# Minibinder substitutions at the interface with a C_GCAxxG_C_C family protein

The target was a bacterial C_GCAxxG_C_C family protein.

Target sequence: MGQEKAGRVDEQSVKAVGAFGGGIAGSGGACGILLGAVAMISSLYSRSSLEEKEDPRMWLLSHKFMKKFDELTRDHGSVNCCDIARVDWRNREEVKKYYADPEGRRRICVELVGESAQYLGDLLQEQEGK

Starting binder sequence: HHRRPLSIATIAKIIGKAMKAAVKIESGEEVEEDEELDEDEKEVKKEAIRLIRELGLLDDAAVSMFRLFMELYRRNN

Structure prediction before any mutation:
Amino acid sequence: MGQEKAGRVDEQSVKAVGAFGGGIAGSGGACGILLGAVAMISSLYSRSSLEEKEDPRMWLLSHKFMKKFDELTRDHGSVNCCDIARVDWRNREEVKKYYADPEGRRRICVELVGESAQYLGDLLQEQEGK
Amino acid sequence: HHRRPLSIATIAKIIGKAMKAAVKIESGEEVEEDEELDEDEKEVKKEAIRLIRELGLLDDAAVSMFRLFMELYRRNN
């Protein structure tokens, strides 16, 4: 199973993840970093046709990433945006405060992106070595 | 020096390094050279840092990682 090129799929995939922000449409649910990472894994390994067999790496890598993300967010209480960012995205003043404080919760979210992307890269690199 | 196609895993690793570097730049901290990256990889990291800063991707971190990955992959393959 070759890696299908992302060229044709990338436009639709980019659109599909747009509403994951703020814990899914700003609802404080699962962090968009987690959702984006598993979307990336899925874009590489998930089947595009119901007639295809699922590449087992899709679930394997997604489970590994989920476990790592649980570890990274443990101190915040959950993988949910409401626990990590601690902002109600429907409350304009809370949103303004979130973006106005570079050393507050925004910093935590930004650093989490970096750690998550690094781990995802390591995870994918392990697969190439096999 | 010839530029070579970069693997998906390499691009993801570079994104992680670029996000961490962008955080340090925003905080006024020093960013160390990545000795493990070759010249092609270093150029993609610089490109990623520019995109992160120009497009404000640290402010929309939740979806930006996937979107940055797709854009960098497109630009470098």

All structures and binding effects were predicted by computation, and none was measured.

## The binder's helices and flanking loops

The first design made S7N in the loop before helix 1, where the binder's Ser7 hydrogen-bonded to target Glu128. It was predicted to bind about as tightly as the starting binder, which was retained. Asn7 made the same bond, suggesting that either small polar side chain could serve.

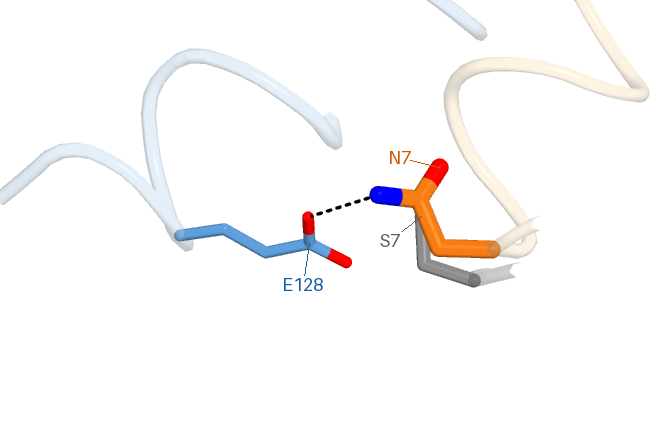
S7N beside target Glu128, with the old side chain in gray, the new one in orange and the target in blue. The close-ups each come from a single predicted structure, whose polar contacts are dashed; a bond that most other predictions lack is treated as absent in the text.

F69Y added a hydroxyl to Phe69 of helix 3, which rested on target Met40. The mutant was expected to bind much as the starting binder did and was not kept. Tyr69 still lay against Met40, and its hydroxyl apparently added little.

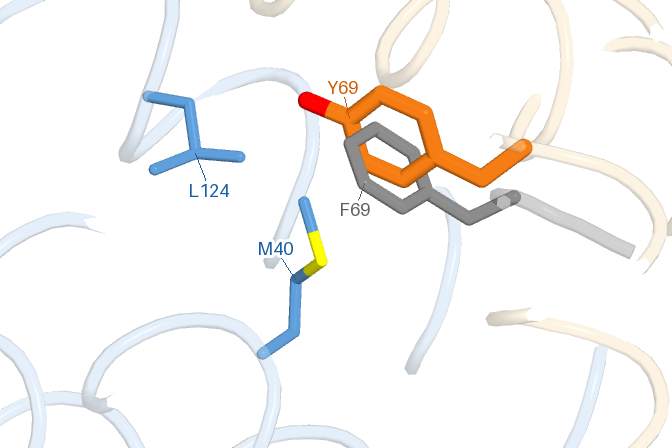
F69Y with target Met40 and Leu120's helical neighbor Leu124.

Next, K13S was examined in helix 1, where Lys13 only grazed target Gln118, Gly121 and Gln125. Predicted binding was essentially unaffected, and lysine stayed. Ser13 brushed the same residues and Asp122, so probably neither side chain contributed much in this setting.

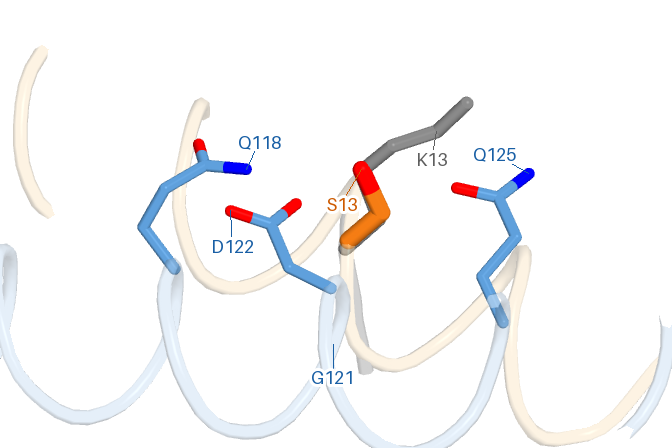
K13S with target Gln118, Gly121, Asp122 and Gln125.

The binder was altered by M65L in helix 3, where Met65 lay against target Ala37, Val113 and Ala117. Its modelled grip stayed about as it was, and the substitution was set aside. Leu65 kept both alanine contacts but lost Val113, while binder Phe66 gained target Ser43 and binder Met70 left target Val14. Leucine seemed an adequate nonpolar replacement.

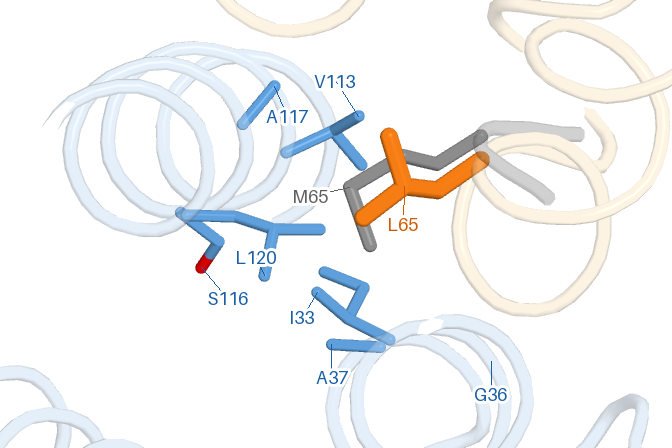
M65L among target residues including Ala37, Val113 and Ala117.

E26Y replaced a helix 1 glutamate that formed a salt bridge with target Arg106. This design was predicted to bind much like the starting binder and was not adopted. Tyr26 leaned on target Pro102 and Arg106 and hydrogen-bonded to the arginine, which may have offset the lost charge pair.

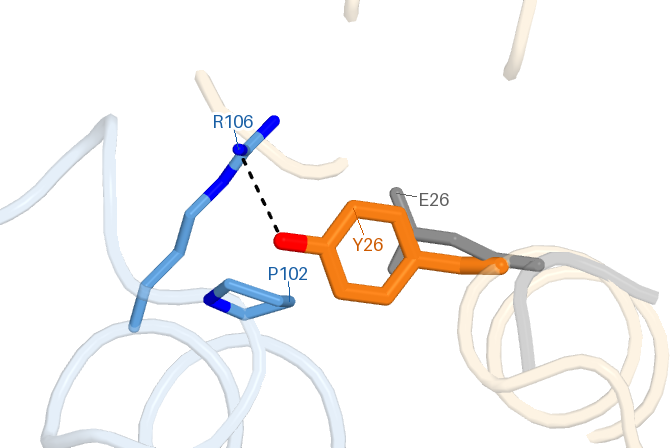
E26Y with target Pro102 and Arg106.

I8F enlarged Ile8 of helix 1, which touched target Leu44. The mutant was expected to bind about as avidly as the starting binder, so isoleucine remained. Phe8 reached target Gly7 as well as Leu44, but the extra contact apparently counted for little.

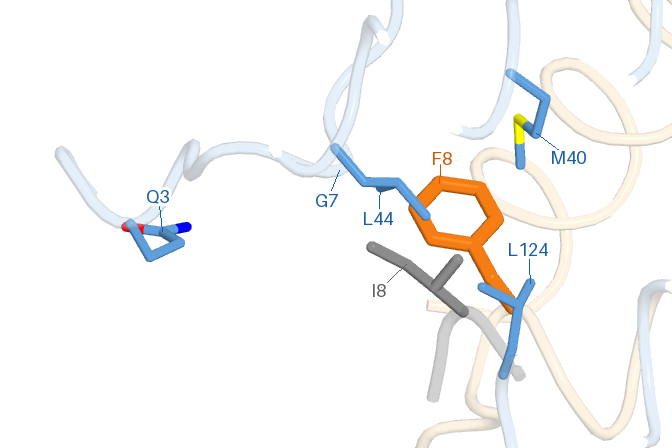
I8F among target residues including Gly7 and Leu44.

E29D was examined in the loop after helix 1, where Glu29 formed a salt bridge with target Arg107. Computed binding hardly changed, and glutamate was retained. The shorter Asp29 only skimmed Arg107, and binder Val23 lost contact with that arginine. The full salt bridge thus appeared dispensable in this design.

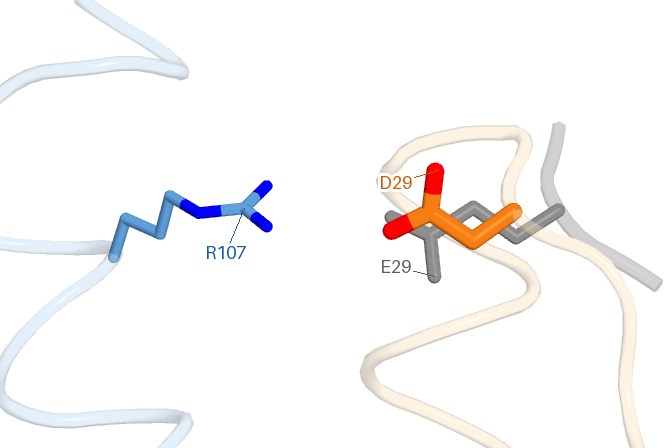
E29D beside target Arg107.

## The start of helix 3 and nearby loops

The binder was altered by A61P at the start of helix 3, where Ala61 touched target Val113. Its predicted grip was greatly tightened, making this the best design so far. Pro61 sat against target Cys109 and Val110. Two hydrogen bonds also appeared, from binder Ser27 to target Glu103 and from the backbone of binder Leu58 to target Arg106. Proline often suits the first turn of a helix, and its rigid ring may have steadied this segment while supplying nonpolar contact.

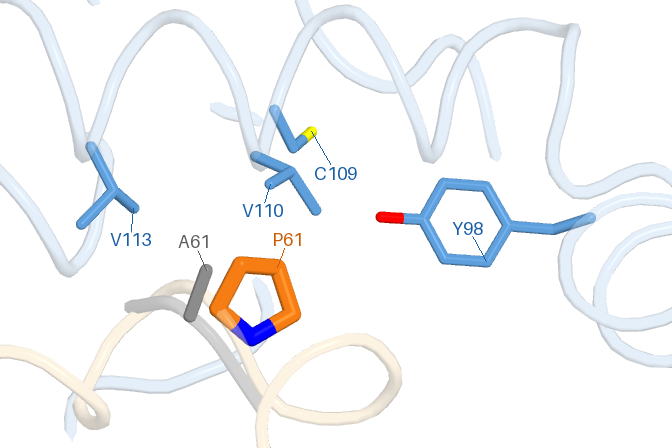
A61P with target Tyr98, Cys109, Val110 and Val113.

With Pro61 in place, L58D put a charge at loop residue Leu58, which rested on target Val110 and bonded through its backbone to Arg106. This design was predicted to bind far more loosely and was discarded. The Asp58 backbone bonded to target Tyr99, binder Asp59 lost its own bond to that residue, and binder Leu57 took over the former Leu58 contacts. The bond from binder Ser27 to target Glu103 also disappeared. The loop probably shifted because a carboxylate was poorly suited to the nonpolar Val110 surface.

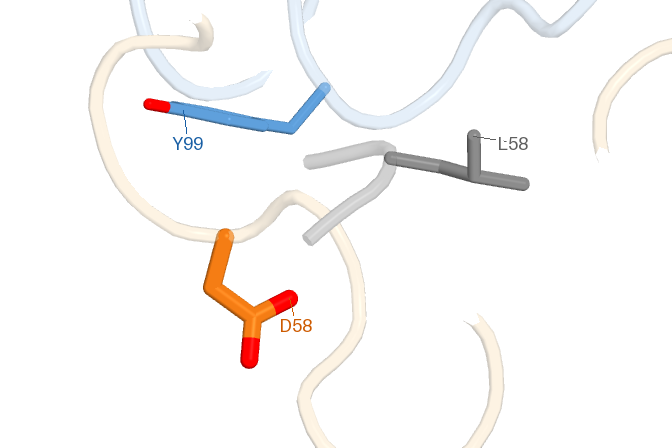
L58D near target Tyr99, with the old binder superimposed on the new pose.

E29G removed the side chain of loop residue Glu29, which paired with target Arg107 and lay near the like-charged Glu103. The mutant was expected to bind far less avidly than the best design so far and was dropped. Gly29 made no lasting target contact, binder Val23 left Arg107, and binder Ser27 lost its bond to Glu103. Because E29D had earlier given up the salt bridge without penalty, the cause may instead have been glycine's flexibility or the complete loss of negative charge.

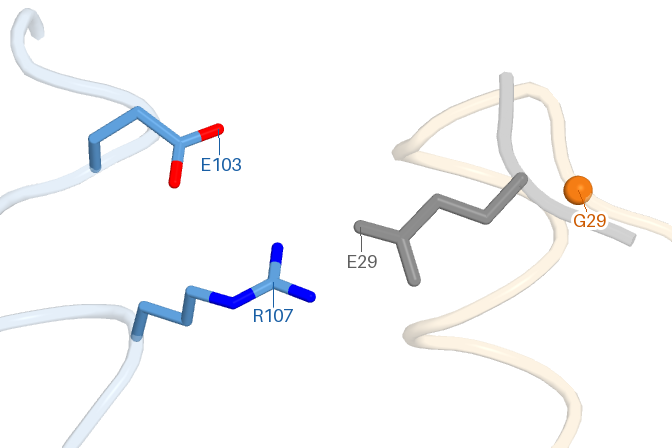
E29G with target Glu103 and Arg107.

D59N was examined in the loop before helix 3. Asp59 formed a salt bridge with target Arg106 and met Tyr99 through packing and a backbone hydrogen bond. Predicted binding was largely unaffected, so aspartate stayed. Asn59 preserved the Tyr99 contacts and hydrogen-bonded to Arg106, while binder Ala62 gained a backbone bond with target Ile33. A neutral polar partner for the arginine seemed sufficient.

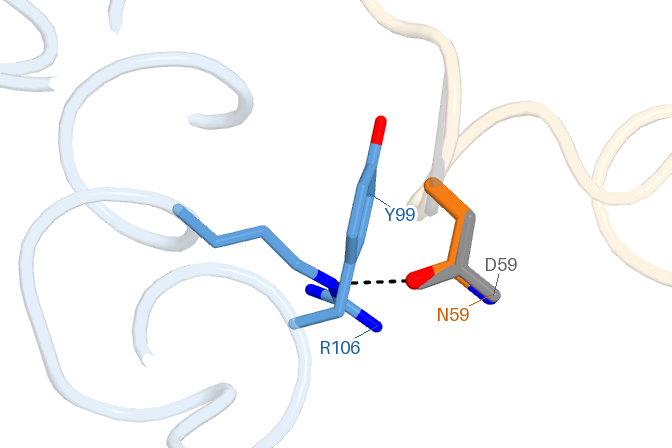
D59N with target Tyr99 and Arg106.

The binder was altered by A62E early in helix 3, where Ala62 touched only target Gly32. Its modelled grip was tightened, and Glu62 joined Pro61 in the best design so far. The glutamate fitted against target Gly21, Cys31, Gly32 and Ile33 and hydrogen-bonded to the backbones of Gly22, Gly23 and Gly32. Its own backbone bonded to that of Ile33. Glycine-rich loops often cradle anions with their backbone NH groups, which likely explained the gain.

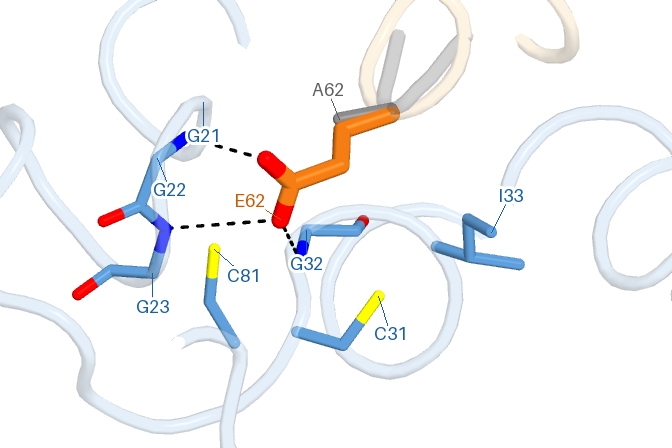
A62E among target residues including Gly21, Gly22, Gly23, Gly32 and Ile33.

## The end of helix 1

S27R placed a long, positive side chain at Ser27, which hydrogen-bonded to target Glu103 and Arg107. This design was predicted to bind far more loosely than the best design so far and was rejected. Arg27 formed a salt bridge with Glu103 but pressed against the like-charged Arg107. Binder Glu29 lost its salt bridge to Arg107, and binder Met19 left target Val110. Repulsion and crowding probably outweighed the new charge pair.

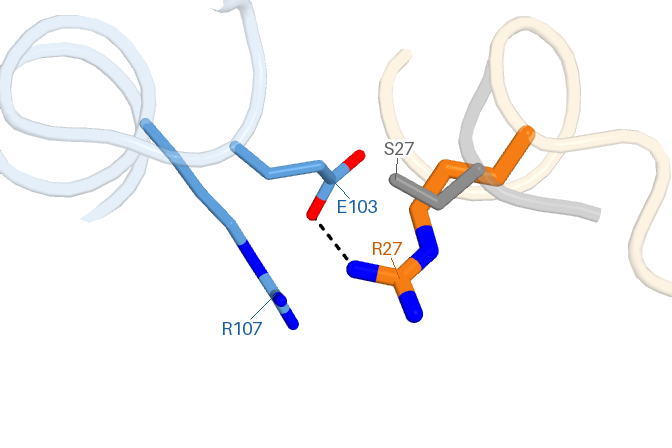
S27R with target Glu103 and Arg107.

E26D shortened the binder's Glu26, a salt-bridge partner of target Arg106. The mutant was expected to bind less avidly than the best design so far and was not kept. Asp26 had no stable target contact, and binder Arg67 parted from target Val14. Since tyrosine had reached Arg106 and been tolerated, reach seemed to matter more here than charge.

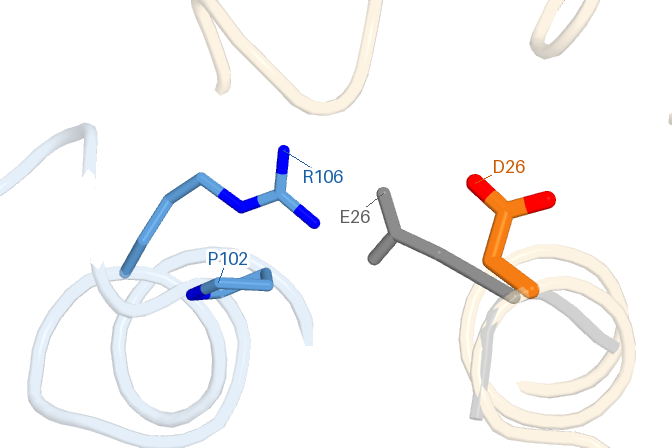
E26D with target Pro102 and Arg106.

## The nonpolar face of helix 3

M70T was examined where the binder's Met70 lay against target Glu11 and Val14. Computed binding was about the same, and methionine was retained. Thr70 touched only Val14, which binder Arg67 no longer contacted. A long side chain was apparently unnecessary at position 70.

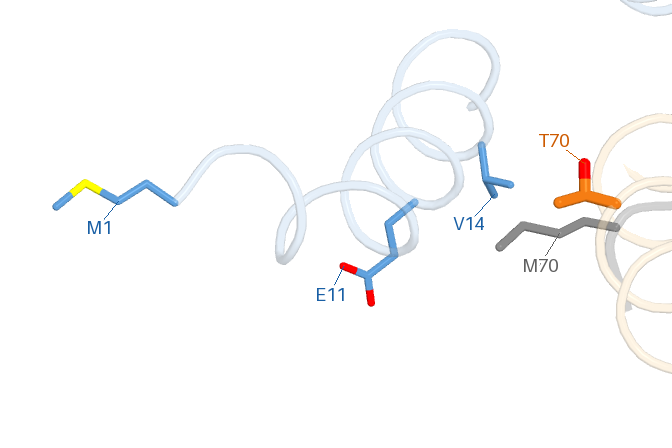
M70T with target Met1, Glu11 and Val14.

The binder was altered by F69M, replacing the ring that rested on target Met40. Its predicted grip was tightened, and the substitution was carried forward. Met69 reached target Leu120 as well as Met40. Binder Met65 also gained Leu120, and binder Arg67 bonded to the backbone of target Val14, although binder Ile15 left target Ala117 and binder Glu26 came near the like-charged target Glu103. Flexible methionine probably fitted this nonpolar site better than either aromatic ring.

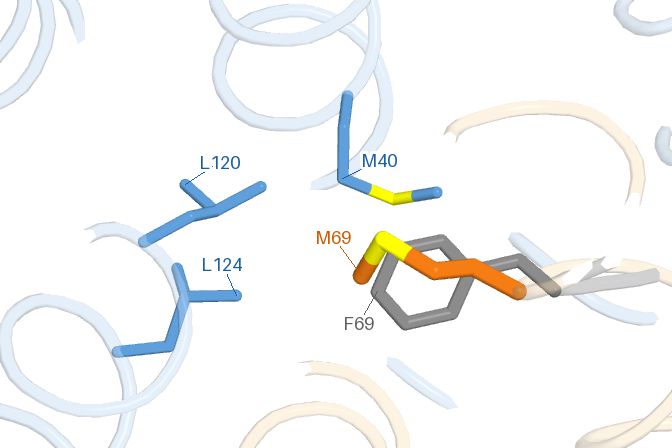
F69M with target Met40, Leu120 and Leu124.

M65L was then repeated in the new setting, where Met65 touched target Ala37, Ser116, Ala117 and Leu120. This design was predicted to bind much like the best design so far and was not adopted. Leu65 kept only Ala117, binder Ile15 regained that same residue, and binder Val63 left target Phe20. The contacts did not explain why these losses cost so little.

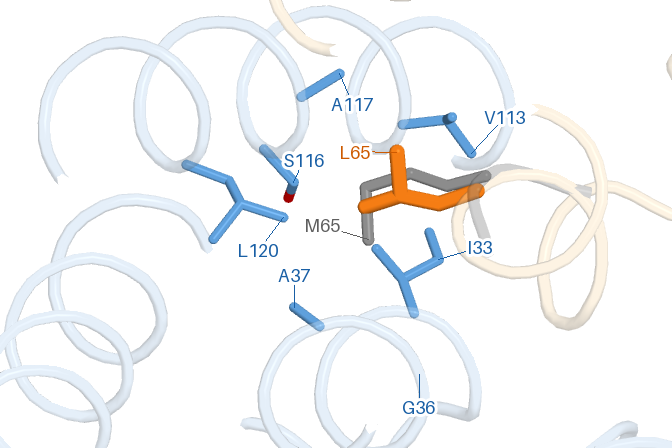
M65L among target residues including Ala37, Ser116, Ala117 and Leu120.

## The interface as a whole

The best design overall combined A61P, A62E and F69M. It was predicted to bind far more tightly than the starting binder, and its interface was modelled with confidence.

Final binder sequence: HHRRPLSIATIAKIIGKAMKAAVKIESGEEVEEDEELDEDEKEVKKEAIRLIRELGLLDDPEVSMFRLMMELYRRNN

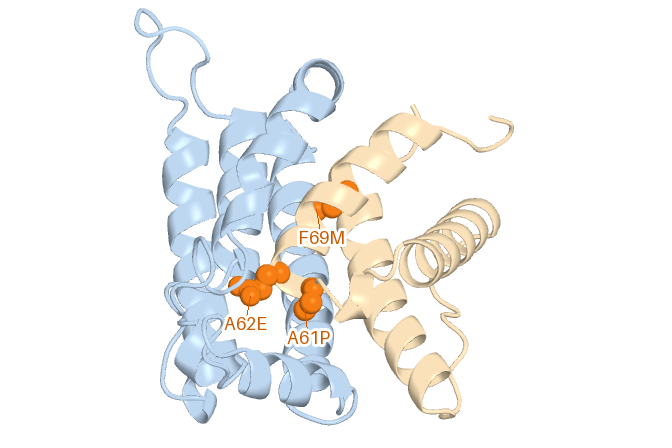
The final complex, with the target in pale blue, the binder in pale orange and the side chains changed by A61P, A62E and F69M as orange spheres.

On binder helix 3, the predictions favored proline at 61 against target Cys109 and Val110, glutamate at 62 against the target's glycine-rich loop, and methionine at 69 against target Met40 and Leu120. Position 65 accepted methionine or leucine, and position 70 methionine or threonine. Binder Phe66 made broad contact but was never varied, while the substitutions at 7, 8 and 13 made little difference.

Around target Arg106, Arg107 and Val110, the predictions favored nonpolar leucine at binder position 58, a side chain long enough to bond to Arg106 at 26, small polar serine at 27, an acidic residue at 29, and aspartate or asparagine at 59. They argued against shortening Glu26 to aspartate and, more strongly, against aspartate at 58, glycine at 29 and arginine at 27.